The starting design was a 66-residue minibinder that laid two helices against a DUF2087 domain-containing protein from Clostridia.

Target sequence: MLFERGLAMIKDKYKVTKEESEKVFINYFKVENGNEILSTLPSKEKKKVIVLKYIMKNFEASKKYDYKQINRKLKEIYSDYATIRRHLIDYGFMERTRDCKYYWVNERM

Starting binder sequence: QKLSKEEKELLEIILGILQQKFDNIASFLRKEAKKTGSKKLSKAIEILEKRFNKFEKEYEDFIESQ

Backbone model:
């Protein structure tokens, strides 16, 4: 869905204020035992992008995650972790090797 | 029932290949659905993704249980 150029256009199109981000967090996340749990994935693109940005706070920019590590982290956040994993790639927040062995933060985001 | 460490590693590699192939196919189909405006294709892709998500989880759970 999104190439690197498409990601830049999405960032420009969806200029997000701090207030909007906080409202989406309150509406879509619950905190349970110190863990931030996503209740549902928004259908609206702007809200979805905001949710994905919050999820990225769980990942370190200089670290590579194998497929077990990324899935384990996402399982702590949302039951349908594979959808989130695909969205993080599709929206350009993360990159991965062609064999899906390693994932890492896209620092251009 | 009893998988060696080497067998578990191989199954994990194979799952990774399947994930990459499926994600690439899904991405291509989503682009085609947008280009054509086909709501039928969009729905079919969503169904297929949900089915593959279940397979992926079951596969991971199996490997982890060994």

All structures and binding effects described here, however plausible, are only predictions.

On the binder's first helix, E12 and L15 rested against target Y67, Q20 reached target R98 and C100, and F22 lay on target R86. D23 formed salt bridges with target R86 and R96, and R30 with target D90. On the second helix, N53 hydrogen-bonded to target D80, T83 and R86, while E56 paired with target R85 and R86. Each step was compared with the reference, the best design up to that point, initially this one.

Step 1 combined N53->D and K57->Q. Relative to the reference, predicted affinity was lowered. No reliable pose emerged. Binder K57 had only grazed target Y81, whereas N53 had held a hydrogen-bond network. Aspartate cannot donate hydrogen bonds as asparagine does and may have been repelled by target D80, though neither change was tested alone.

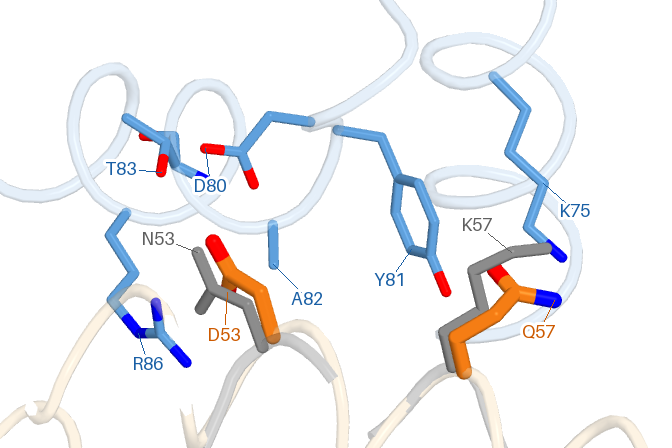
N53->D and K57->Q laid onto the earlier pose near target D80, Y81, T83 and R86, with old side chains gray, new ones orange and target residues blue. These views use one predicted model apiece and draw its polar contacts as dashes; the text counts only contacts that most of the models share.

In step 2, the sequence containing Q20->G was predicted to bind more tightly. Glycine gave up a hydrogen bond to the backbone of target R98 and only brushed target D99 and C100. Elsewhere, some packing was lost, but binder Q19 gained a hydrogen bond to target N71 and D23 a salt bridge to target R85. The benefit may have come from this resettling. G20 was carried forward.

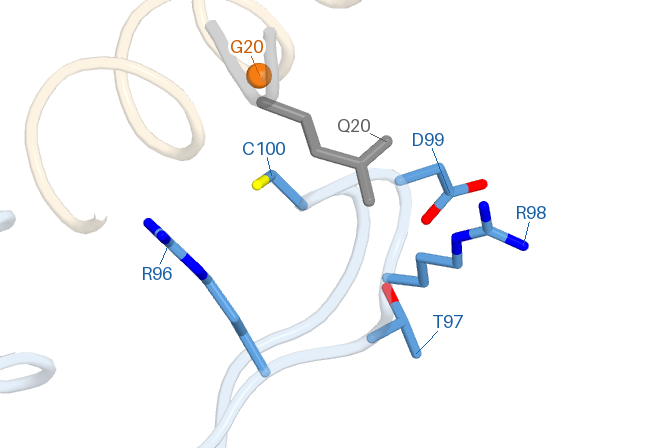
Q20->G beside target R98, D99 and C100.

Against the target, the E12->A and E49->I variant of step 3 performed far worse than the reference in the prediction. Its placement was uncertain. Binder E12 had formed a salt bridge with target K68, and E49 had sat at the edge of target R86. Removing two acids near basic residues probably weakened the attraction, but their shares could not be separated.

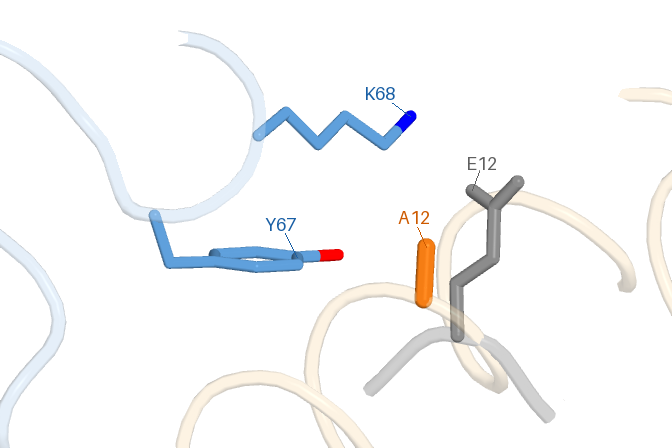
E12->A beside target Y67 and K68.

Step 4 assessed F22->Y with E64->V, and computed binding was weaker than that of the reference. The model found no dependable pose. Binder F22 had packed against target R86, where an added hydroxyl might fit poorly, while E64 had only skimmed target K75. Either change could have been responsible.

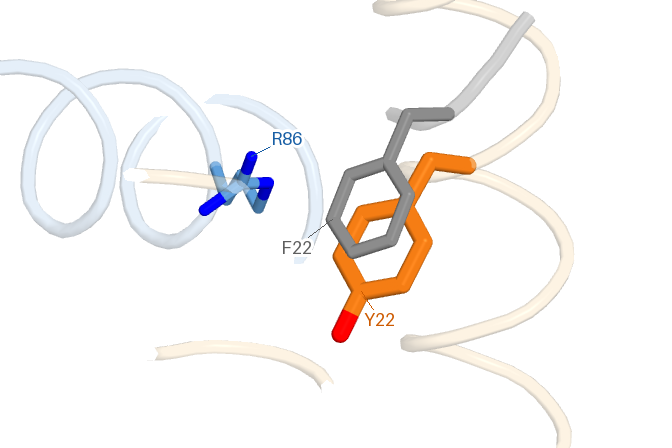
F22->Y beside target R86.

Step 5 considered D23->N. Predicted affinity fell sharply. Binder D23 had bridged target R85, R86 and R96, and the variant had no well-defined pose. Asparagine is nearly the same size but neutral, so this arginine cluster appeared to need the negative charge itself.

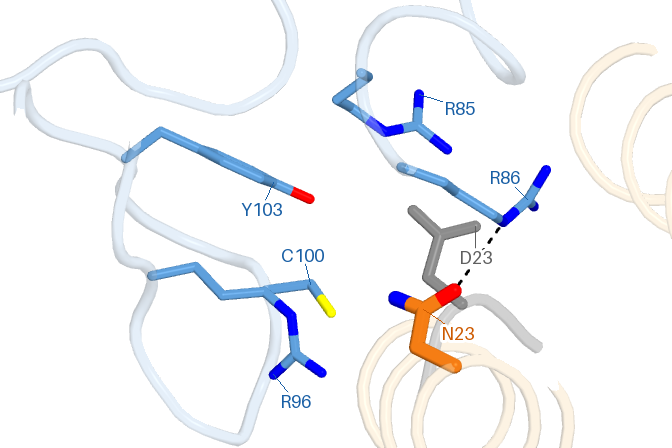
D23->N among target R85, R86 and R96.

The step 6 sequence, containing S27->R and K57->Q, was modelled as binding more tightly. Binder S27 had hardly reached target D90, but arginine formed a salt bridge with it, despite coming close to the like-charged target R96. Q57 remained marginal at target Y81. The pose shifted, and binder Q19 traded hydrogen bonds with target N71 and R85 for contacts with target Y67 and C100. The new bridge was a plausible contributor, though not isolated. Both changes were kept, which also made N53->D the likelier culprit in step 1.

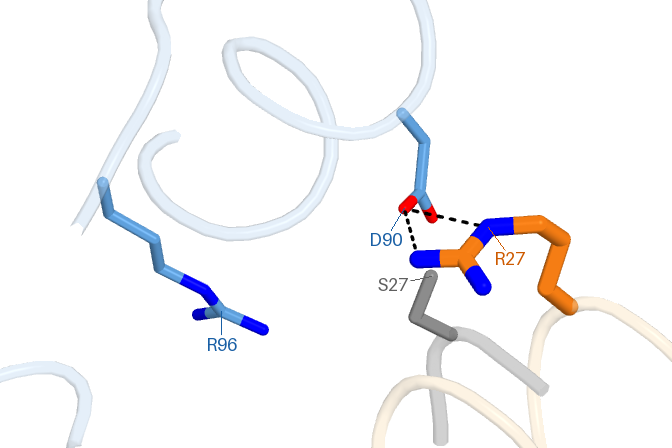
S27->R beside target D90 and R96.

In step 7, the E12->Y variant was predicted to perform on par with the reference. Binder E12 had no persistent contact in the shifted pose, and tyrosine packed against target Y67 and K68. That extra contact apparently added little, and E12 stayed.

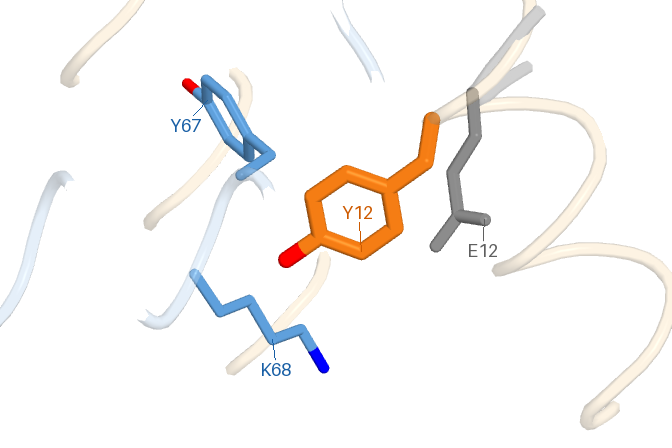
E12->Y beside target Y67 and K68.

Step 8 assessed Q19->R with E49->Q, and computed binding was far weaker. No pose could be trusted. Binder Q19 had hydrogen-bonded to target Y67 and lain against it and C100, while E49 by now formed a salt bridge with target R86. Both changes made the binder more positive opposite an arginine-rich surface, so either could have hurt.

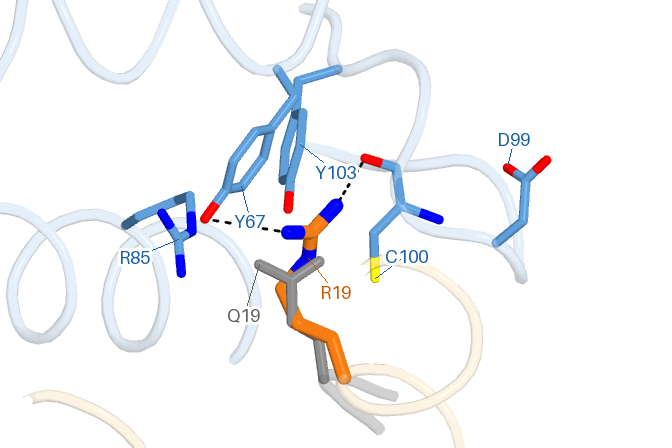
Q19->R near target Y67, R85 and C100.

Step 9 considered R30->K. Predicted affinity was raised. Binder R30 had formed a salt bridge with target D90, whereas lysine made only glancing contact with target R86, H87 and D90. The contacts did not explain the gain, although binder R27 may have made a second partner for target D90 unnecessary. K30 joined the reference.

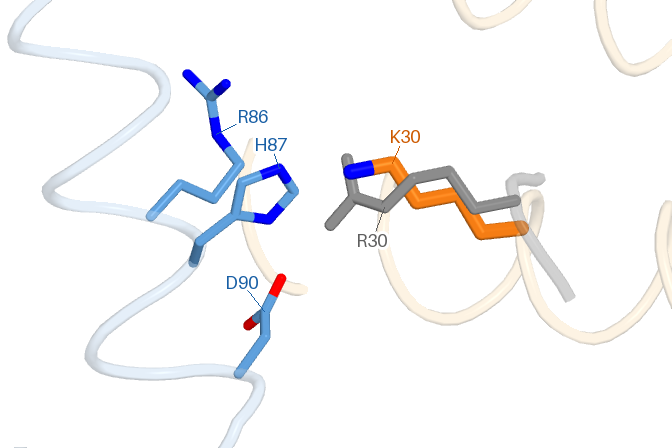
R30->K near target R86, H87 and D90.

In step 10, the sequence containing Q19->R alone was predicted to bind far more loosely. The glutamine's contacts with target Y67 and C100 gave way to an uncertain pose. This change was therefore damaging without E49->Q, perhaps because it put a long, positive side chain near target R85 and R86.

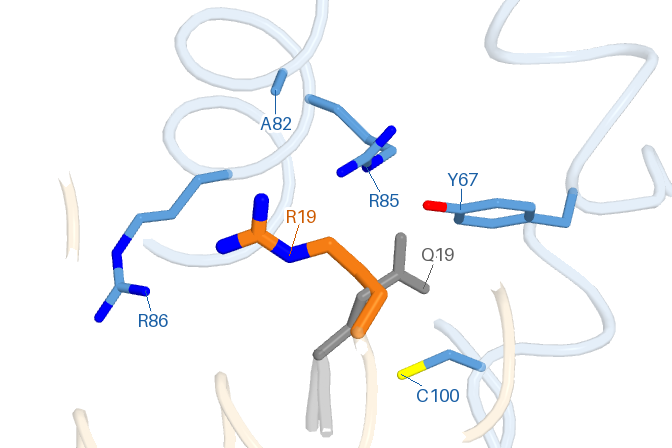
Q19->R near target Y67, R85, R86 and C100.

The F22->W and N24->Y variant of step 11 performed far worse than the reference in the model. It found no convincing placement. Binder N24 had made no lasting contact, while F22 had rested on target R86. A larger ring at position 22 may have crowded that arginine, which would fit step 4, but both steps included a second change.

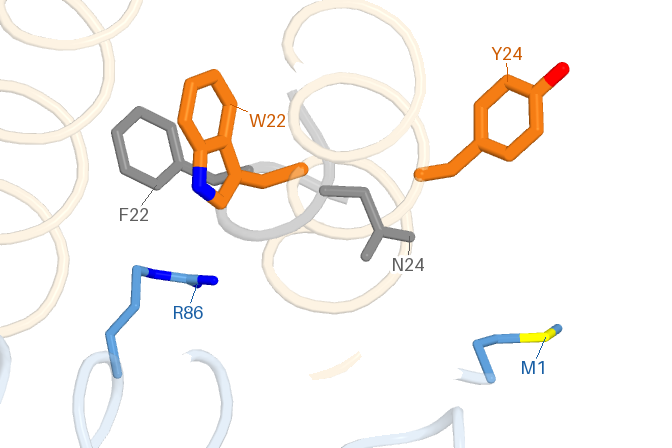
F22->W and N24->Y with target M1 and R86.

Step 12 assessed Q19->I, and predicted binding was far stronger than that of the reference. Isoleucine lost the hydrogen bond to target Y67 but still packed against Y67 and C100, and binder E56 gained packing on the same tyrosine. A compact hydrophobic side chain seemed to suit the aromatic ring and cysteine better than polar glutamine or charged arginine. I19 was carried forward.

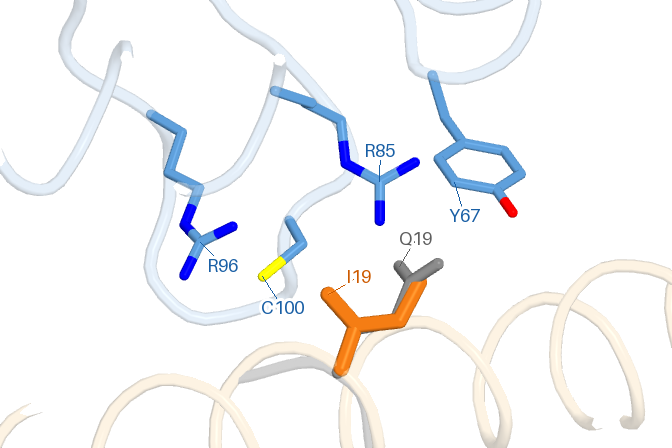
Q19->I near target Y67 and C100.

Step 13 considered D23->E with E56->S. Predicted affinity dropped steeply. Binder E23 still bridged target R86 and R96 and added R85, but S56 lost the glutamate's hydrogen bond and packing with target Y67 and its salt bridge to R85. Binder F22 and R27 also lost packing, while E60 gained hydrogen bonds to target Y67 and Y81. The cost could have come from the lost E56 contacts, the longer acid at position 23, or both.

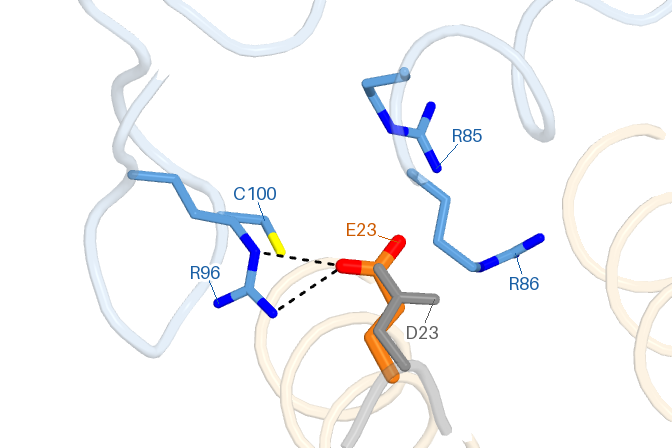
D23->E among target R85, R86 and R96.

In step 14, the sequence containing G20->N was predicted to bind about as tightly as the reference. Glycine had scarcely met target R96 and C100, while asparagine packed on target R98 and hydrogen-bonded to its backbone. These loop contacts brought no evident benefit, so G20 remained.

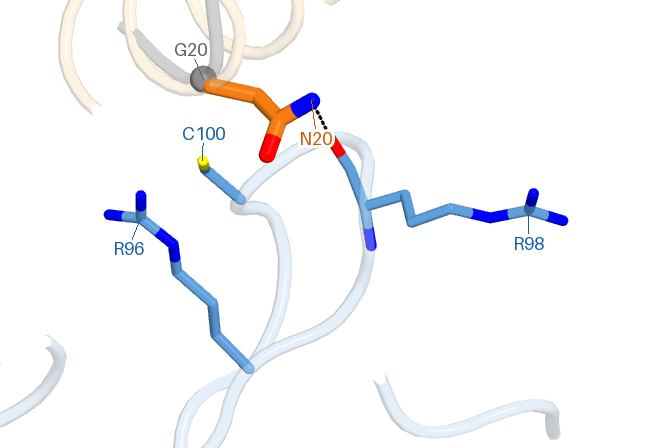
G20->N near target R96, R98 and C100.

The G20->L variant of step 15 performed on par with the reference in the prediction. Leucine lay against target R98 and C100, while binder D23 lost its packing on target R96. Position 20 evidently had room for a side chain, so simple crowding was an unlikely explanation for step 2. The change was not kept.

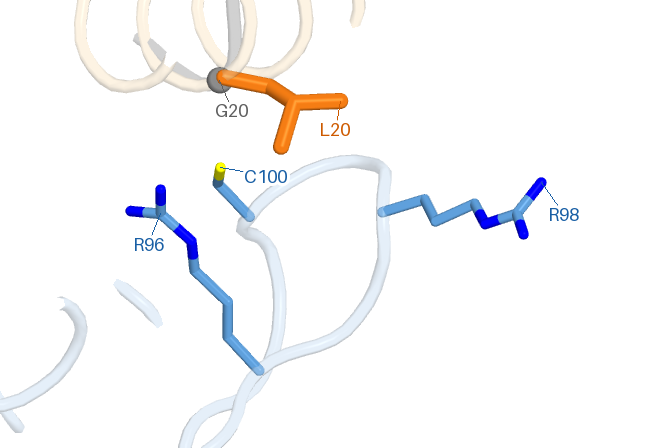
G20->L near target R96, R98 and C100.

Step 16 assessed E60->V, and computed binding was level with that of the reference. Valine packed on target Y67 as glutamate had, and binder Q57 gained a hydrogen bond and packing with target Y81. The charge at position 60 seemed dispensable in this pose, but without a gain E60 stayed.

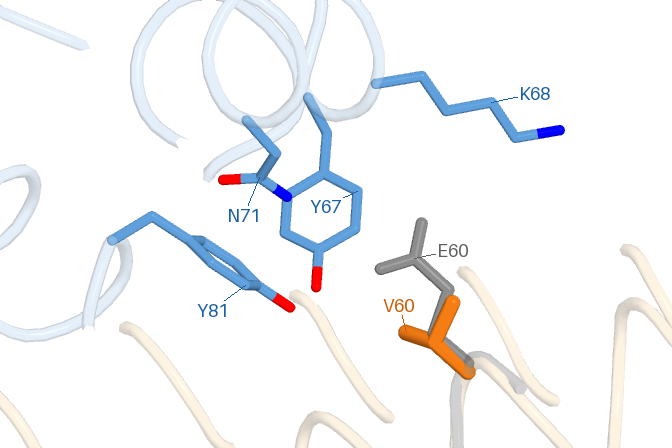
E60->V near target Y67 and Y81.

Step 17 considered E12->Y on the updated reference. Predicted affinity was neither raised nor lowered. This time binder E12 had a salt bridge to target K68, which tyrosine exchanged for packing on target Y67 and K68. The two interactions appeared roughly equivalent, and E12 was retained.

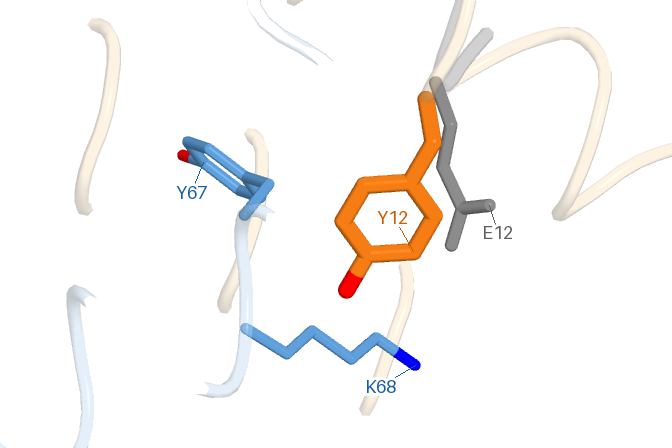
E12->Y beside target Y67 and K68.

The best design overall came from step 12 and carried Q19->I, Q20->G, S27->R, R30->K and K57->Q. It was predicted to bind far better than the start, with a confidently modelled interface.

Final binder sequence: QKLSKEEKELLEIILGILIGKFDNIARFLKKEAKKTGSKKLSKAIEILEKRFNKFEQEYEDFIESQ

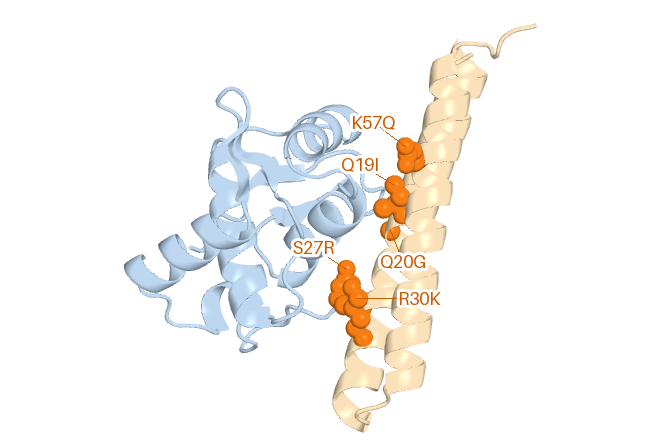
The final complex, with the target pale blue, the binder pale orange and side chains differing from the start as orange spheres.

For this target, the predictions favored a binder with an acid at position 23, facing the target's arginine cluster, and a compact hydrophobic residue at 19, against target Y67 and C100. Single changes supported both most directly. On evidence from paired changes, they also favored F22 on target R86, R27 beside target D90, the N53 amide at target D80, T83 and R86, E49 at target R86, and E56 at target Y67 and R85.

Lysine was preferred to arginine at binder position 30, while positions 12, 20 and 60 tolerated some variety in the later designs. The clearest things to avoid were a positive charge at 19 and loss of the charge at 23, followed less certainly by larger rings at 22 and a short neutral residue at 56. Extra contacts around the edge of the site did not by themselves improve predicted binding.